Side-chain substitutions in a minibinder against an Azohydromonas acyltransferase

The target is a PEP-CTERM/exosortase system-associated acyltransferase from Azohydromonas, or possibly one domain of it: MENNTLIDRFTRHFDLLPARDAASRREVLRLRHAVYCEELGYEPVTPSGLEQDEFDAHSSFALLRHRASGRTAGCVRLIRHPGHEGWRFPFERACGERLHPDYMDPAHRAGASEVSRLAVHQDFRRRRGEHDTPVGSGAPVSDISDRQYPLIAMGLFLAATALILNHGSEQSFVMVEPRLSRLLGSCGLNYTPVGELVEHHGLRGPYRTQRAEMLQYLRPESRALLEHLRDVLR

The starting design is an 81-residue minibinder: MSDSLDFKAILGDFDDEEDEILFLLLLELIDEDDEFESEDDFTEEHLDNLRYLYDNNKSNFEKVGDMSFEEFIKYAFEKLK

The two are predicted to dock like this:
Amino acid sequence: MENNTLIDRFTRHFDLLPARDAASRREVLRLRHAVYCEELGYEPVTPSGLEQDEFDAHSSFALLRHRASGRTAGCVRLIRHPGHEGWRFPFERACGERLHPDYMDPAHRAGASEVSRLAVHQDFRRRRGEHDTPVGSGAPVSDISDRQYPLIAMGLFLAATALILNHGSEQSFVMVEPRLSRLLGSCGLNYTPVGELVEHHGLRGPYRTQRAEMLQYLRPESRALLEHLRDVLR
Amino acid sequence: MSDSLDFKAILGDFDDEEDEILFLLLLELIDEDDEFESEDDFTEEHLDNLRYLYDNNKSNFEKVGDMSFEEFIKYAFEKLK
Repeated sequence: MENNTLIDRFTRHFDLLPARDAASRREVLRLRHAVYCEELGYEPVTPSGLEQDEFDAHSSFALLRHRASGRTAGCVRLIRHPGHEGWRFPFERACGERLHPDYMDPAHRAGASEVSRLAVHQDFRRRRGEHDTPVGSGAPVSDISDRQYPLIAMGLFLAATALILNHGSEQSFVMVEPRLSRLLGSCGLNYTPVGELVEHHGLRGPYRTQRAEMLQYLRPESRALLEHLRDVLR
Repeated sequence: MSDSLDFKAILGDFDDEEDEILFLLLLELIDEDDEFESEDDFTEEHLDNLRYLYDNNKSNFEKVGDMSFEEFIKYAFEKLK
């Protein structure tokens, strides 16, 4: 029987940490700059080297640290509803009338959240075509095998789920490409479409998960890792 | 407006994202120190897990839907060897 194989594989090489103090929050914002500004060009490069926006003020963050190098390998943000009537999440602003009429239970709006800014530094991603060899890195990460790179994305998906659960959200939302929603579903993270697709760096749509569904479909190893991450992000 | 989860930010710029997703799913079915030199190294437990993955993802992945189970076993071996 599978016991703690995924947890052991993940925690041997990585720590997930809440980013609550100024230094760790700066690490998140610097990683976002490296990915969204420098690599992808979705956002303008800034003099500060930080990528930030108005939603950061009421968000929770997690960062993924690679133990052997001390580097920040990834991050994720959970935007929490600030409690203001009439305030709208980024997905609501982006989708507008394309949202299904019942996309959100209004009784749970004050506790709702949106996952965003889930990013992995390019040095911590595999590249297809180089067959089990990291590409685009001048600084090799010698303790990570080709089989360990996909665990980084899984760890961050589960960290987002841990943040949602620890916040107490009954409903949480994400704007994703339909193919990423399929990946999440195949990993046991069920997200239901709640609106039509919109164009922004490709077709994306709003998806919702609910508290009852967040644990229901996870495989035993993933559920064990999720429970570990709930503890460390508490 | 750019507040979304994005494949490029997470997995990079791949020509075939289905391969990366399938590799992630395959890695959940094995122990870290499992090593495969031929398809004969797959145990019955491995094959049961591969059947489960295959049956539950034929409609989710065009690539899997185009394969027989025997082709999927060969695909899994090539990814995991």

The binder's N-terminal loop runs beside a target strand, pairing backbone to backbone with target Met175, and its short first helix lies against target Tyr36, Leu118, Phe157 and Leu180. Its second helix covers a nonpolar patch that includes target Pro150, Met154 and Leu183. Around the edges, acidic binder residues meet target arginines.

All structures and binding effects here are computed, and however reasonable they look, none has been measured. Each trial makes a substitution in the template, the best binder so far, and is ranked against it.

Trial 1 makes Ser2→Asp in the N-terminal loop, where the serine hydrogen-bonds to target Glu43 and Arg117. The substitution is predicted to be neutral. Aspartate keeps a backbone bond to Arg117 and adds hydrogen bonding to target His200, but its charge sits near Glu43, and these effects may cancel.

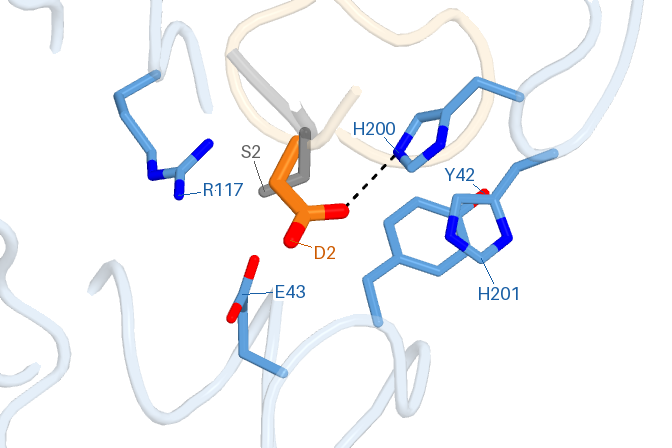
Ser2→Asp beside target Glu43, Arg117 and His200, with the old side chain gray, the new one orange and target residues blue. The close-ups each come from a single predicted structure, whose polar contacts are dashed; only those that persist from model to model count as bonds in the text.

Trial 2, Phe7→Leu, replaces a ring in the first helix that rests against target Arg179, Leu180 and Leu183. The variant ranks level with the template. Leucine no longer reaches Leu183, but it retains the other neighbors and forms a backbone hydrogen bond to target Glu177. An aromatic ring seems unnecessary here.

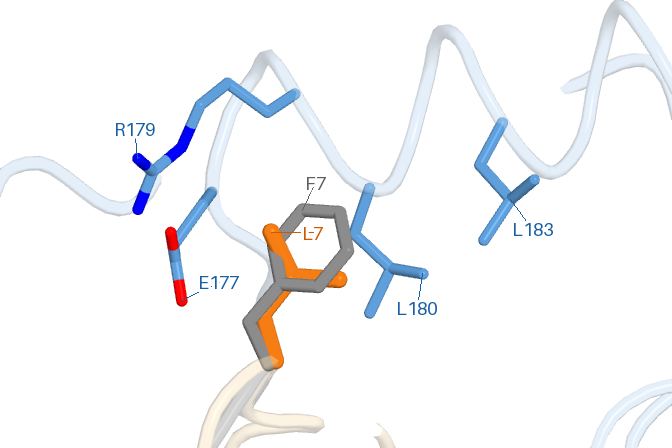
Phe7→Leu with target Glu177, Arg179, Leu180 and Leu183.

Trial 3 introduces Leu24→Asp in the second helix, where leucine touches target Pro150 and Met154. Neither gain nor loss is predicted. Aspartate stays against Pro150 and forms a salt bridge with target Arg126, which may repay the lost nonpolar contact.

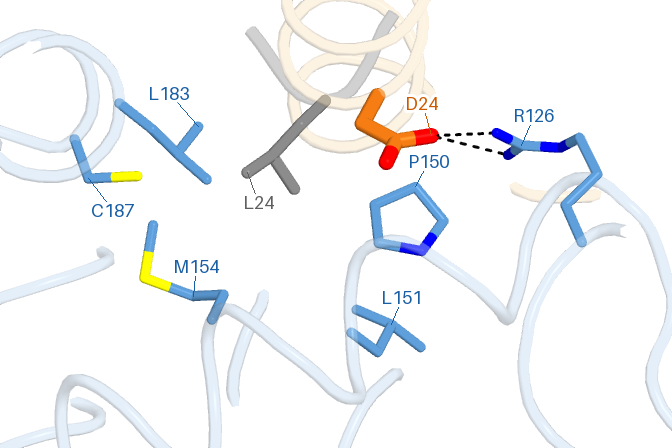
Leu24→Asp near target Arg126, Pro150 and Met154.

Trial 4, Phe7→Trp, enlarges the ring that meets target Arg179, Leu180 and Leu183. The ranking is essentially unchanged. Tryptophan preserves those contacts and, like leucine, bonds through its backbone to target Glu177. This surface apparently accepts nonpolar groups of quite different sizes.

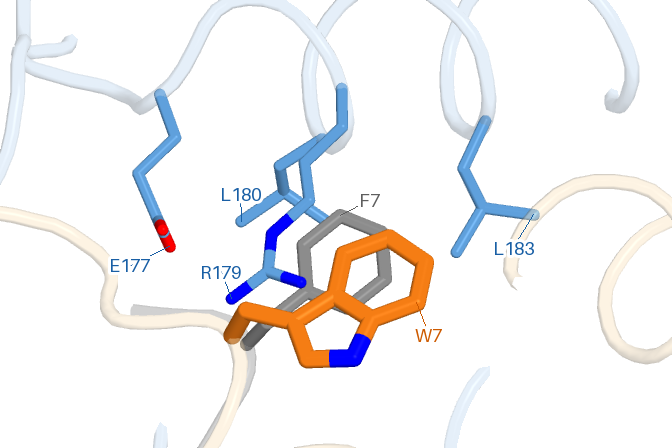
Phe7→Trp with target Glu177, Arg179, Leu180 and Leu183.

Trial 5 makes Leu27→Glu late in the second helix. The leucine lies against target Arg147 and Pro150, and its backbone bonds to target Arg9. The predicted effect is neutral. Glutamate lacks the Arg9 bond but still reaches Pro150 and pairs its charge with Arg147, so it probably exchanges one useful interaction for another.

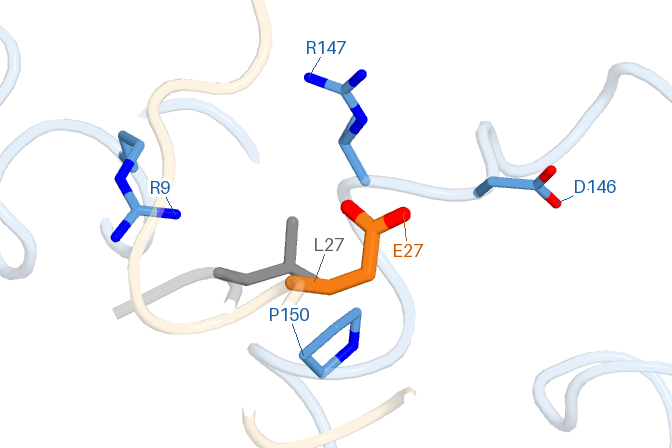
Leu27→Glu beside target Arg9, Arg147 and Pro150.

In trial 6, Ala9→Trp alters a first-helix residue that sits against target Tyr36 and Ala119 and shares a backbone hydrogen bond with target Val120. The result is a large predicted loss. The binder can no longer be placed reliably on the target, so no new contacts can be described. With the backbones so close, there is probably room for a methyl group but not an indole ring. Alanine stays.

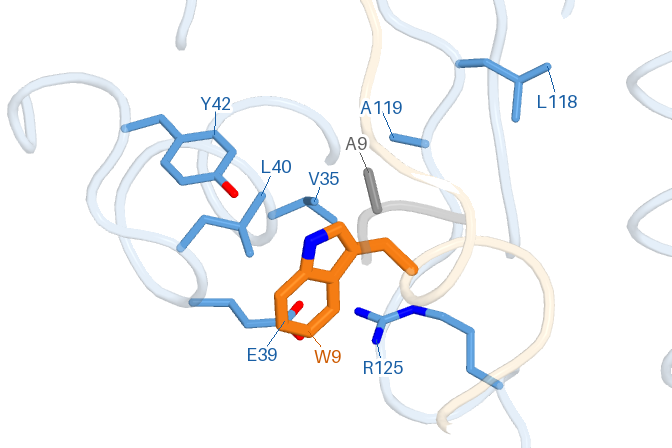
Ala9→Trp with target Val35, Leu40, Tyr42, Leu118 and Ala119.

Trial 7, Leu25→Lys, puts a charge where the second helix meets target Ser186 and Cys187. It ranks about the same as the template. Lysine gives up Cys187 but remains beside Ser186 and hydrogen-bonds to its backbone. The long side chain may supply some packing while its amine finds a polar partner.

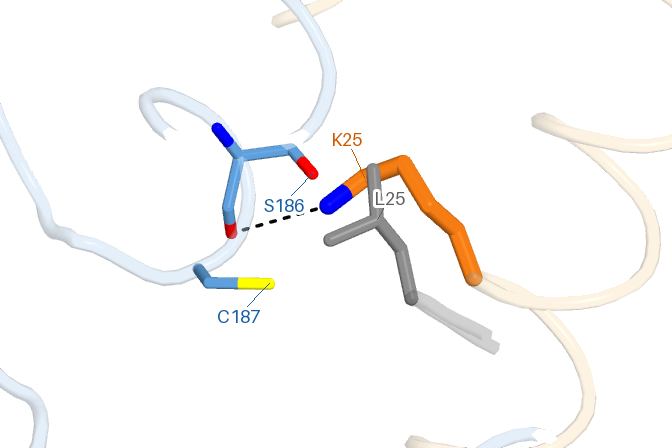
Leu25→Lys next to target Ser186 and Cys187.

Trial 8 makes Ser2→Glu, again replacing the serine bonded to target Glu43 and Arg117. This is predicted to be neutral. Glutamate extends to target Tyr42 and His201, while its backbone bonds to target Arg117 and His200. The backbone bond to Arg117 persists with serine, aspartate and glutamate, which may explain their similar ranks.

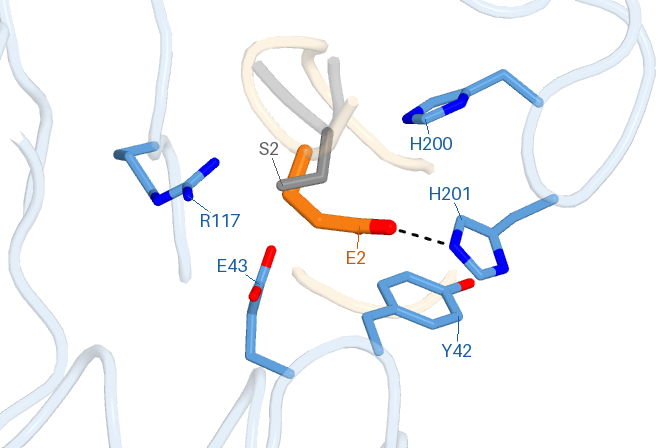
Ser2→Glu among target Tyr42, Glu43, Arg117, His200 and His201.

Trial 9, Ser4→Glu, changes a loop residue that touches target Met175 and hydrogen-bonds to target Arg204. The variant ranks neither higher nor lower, and the starting design remains the template. Glutamate keeps the Met175 contact and makes a salt bridge to Arg204. A charged pair must shed water to form, so it may be worth no more than the hydrogen bond it replaces.

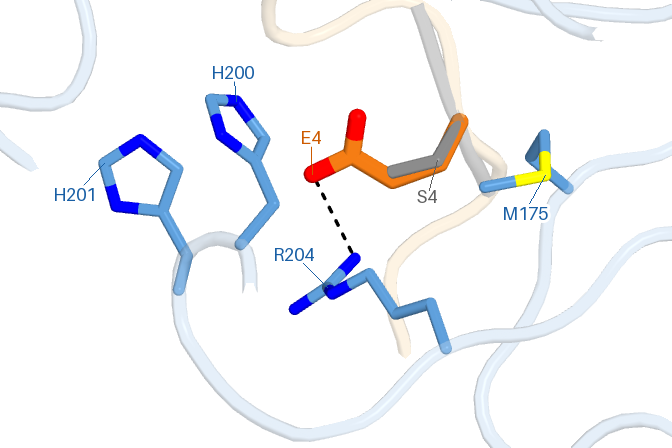
Ser4→Glu near target Met175 and Arg204.

Trial 10 makes Ile21→Met in the second helix, where isoleucine contacts target Leu183. The variant ranks higher and becomes the template. Methionine reaches target Arg179 as well as Leu183. Binder Leu25, Leu29 and Ile30 also gain contact with target Leu183, Arg219 and Arg147 respectively, although binder Leu24 leaves target Met154. The flexible, unbranched side chain may let the helix settle more favorably.

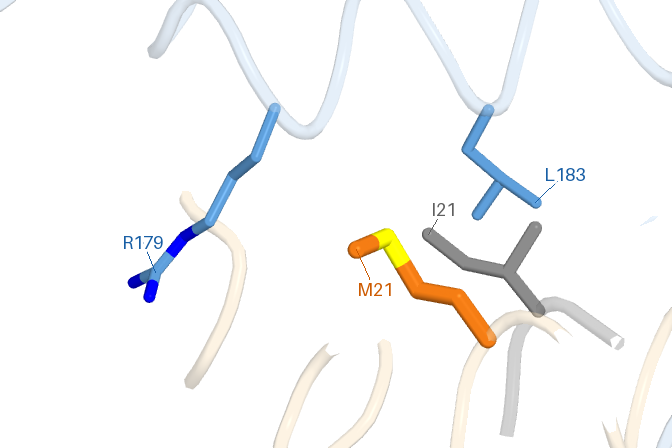
Ile21→Met with target Arg179 and Leu183.

Trial 11, Leu24→Val, shortens a side chain that now touches only target Pro150. No appreciable change is predicted. Valine makes the same contact, as aspartate did earlier, suggesting that leucine's full length is not needed.

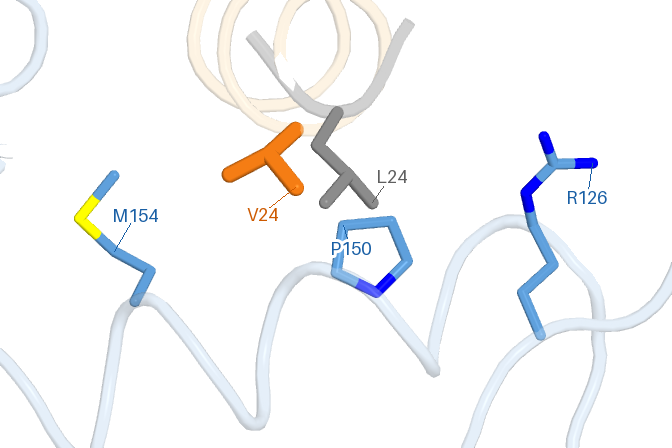
Leu24→Val near target Arg126, Pro150 and Met154.

Trial 12 places Met1→His at the N terminus, whose backbone hydrogen-bonds to target His200. The two designs rank alike. Histidine keeps this bond, which presumably depends little on the side chain.

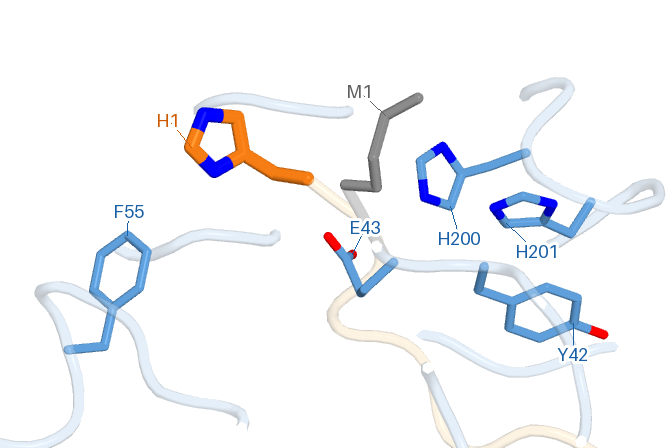
Met1→His with target Tyr42, Glu43, His200 and His201.

Trial 13 makes Phe61→Tyr in the loop after the third helix, where phenylalanine only grazes target Ser186. The predicted gain is large, and Tyr61 joins Met21 in the template. Tyrosine lies against target Arg182, and distant contacts change too. Binder Phe14 moves from target Arg128 to target Tyr149 and Arg179, while binder Glu17 and Glu20 lose their respective salt bridges to target Arg179 and Arg126. The added hydroxyl may suit the polar surroundings and favor a different seating of the binder, since the local contact alone hardly explains so large an effect.

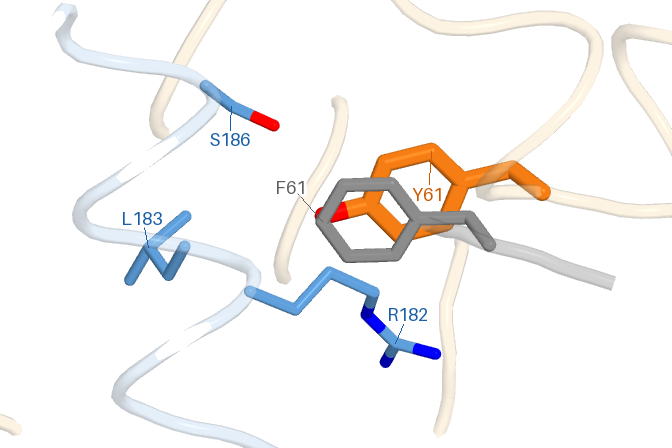
Phe61→Tyr beside target Arg182, Leu183 and Ser186.

Trial 14, Leu26→Ile, moves a branch point in the second helix. In the current template this leucine rests on target Arg147, Tyr149 and Pro150, with a backbone bond to target Arg9. The substitution is predicted to be strongly deleterious and is not kept. Isoleucine makes no consistent target contact, and binder Phe14, Glu17 and Glu20 return to their earlier partners. Branching next to the backbone probably fits this spot poorly and undoes the arrangement that came with Tyr61.

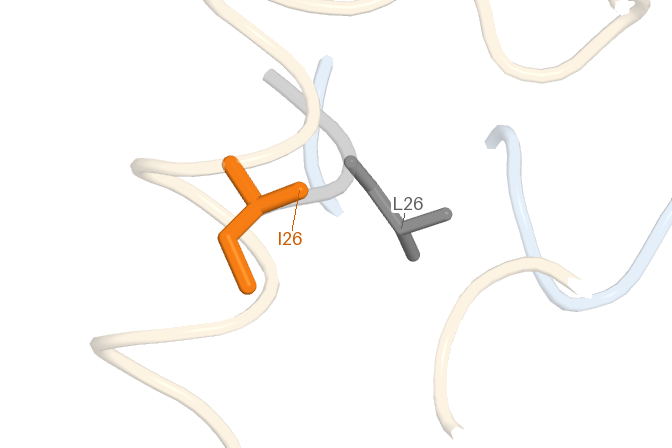
Leu26→Ile, with the old binder superimposed on the new pose.

Trial 15 makes Leu27→Ala, trimming a residue that now contacts target Pro150 and Met154 and bonds through its backbone to target Arg9. The variant ranks lower, so leucine stays. Alanine retains only the backbone bond. Glutamate, tolerated here in the starting design, still reached Pro150, so side-chain reach may be what matters, though the two trials use different templates.

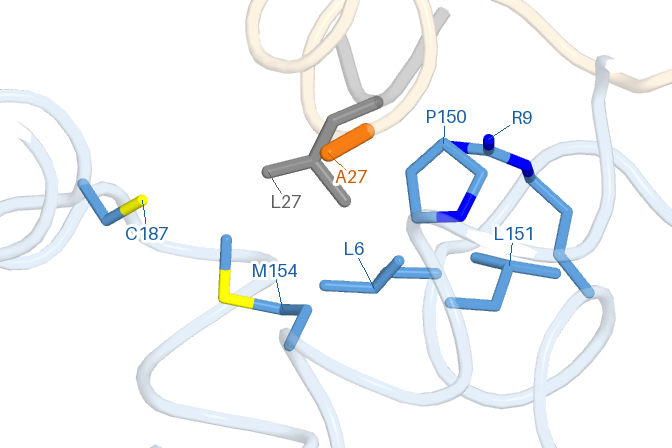
Leu27→Ala with target Arg9, Pro150 and Met154.

Trial 16, Ser4→Asp, replaces a serine that in this template touches only target Met175. It is predicted to be neutral and is not carried forward. Aspartate adds a salt bridge to target Arg204, while neighboring binder Asp3 loses its own to target Arg117. As with glutamate, pairing a charge with Arg204 from this position seems to bring no net benefit.

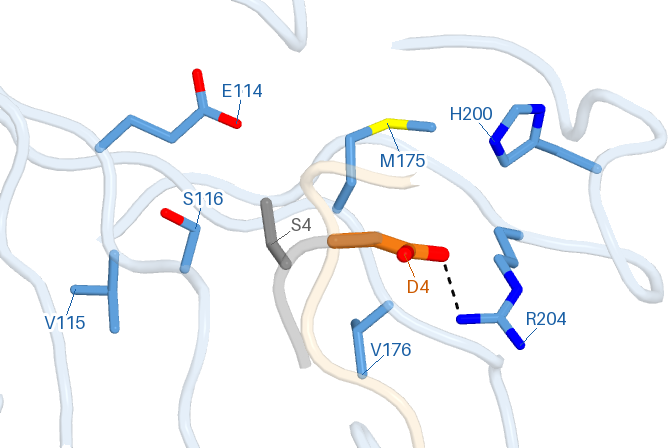
Ser4→Asp near target Met175, His200 and Arg204.

The best design overall is Ile21→Met/Phe61→Tyr, which ranks far higher than the start and has a confidently predicted interface: MSDSLDFKAILGDFDDEEDEMLFLLLLELIDEDDEFESEDDFTEEHLDNLRYLYDNNKSNYEKVGDMSFEEFIKYAFEKLK

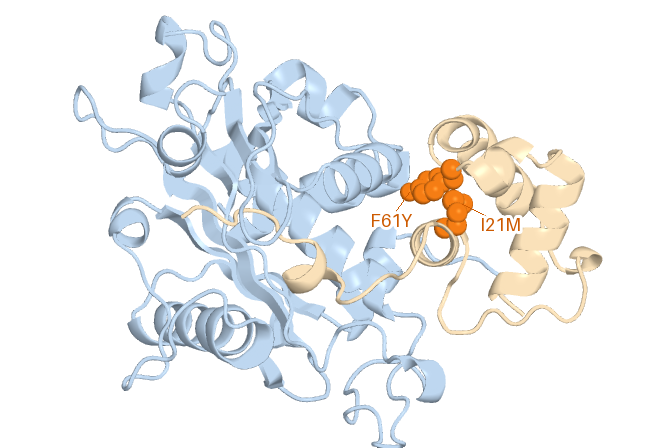
The whole final complex, with the target pale blue, the binder pale orange and the side chains of binder Met21 and Tyr61 as orange spheres.

Against this target, the predictions favor close backbone pairing at the binder's N-terminal end, from Leu5 to target Met175 and from Ala9 to target Val120. Binder position 9 appears to need a small side chain, whereas position 7 accepts leucine, phenylalanine or tryptophan. Along the second helix, nonpolar Phe23, Leu26 and Leu27 cover the region around target Pro150, with leucine preferred to isoleucine at 26 and to alanine at 27. Tyrosine is favored at binder position 61, beside target Arg182. Methionine is favored at 21, although it shows no direct target contact in the final model.

Acidic binder residues complement the surrounding target arginines, but further acids at positions 2, 4, 24 and 27 bring no predicted gain, even where they form salt bridges. The changes to avoid, according to the predictions, are great bulk at position 9, branching next to the backbone at 26, and a side chain at 27 too short to reach the target.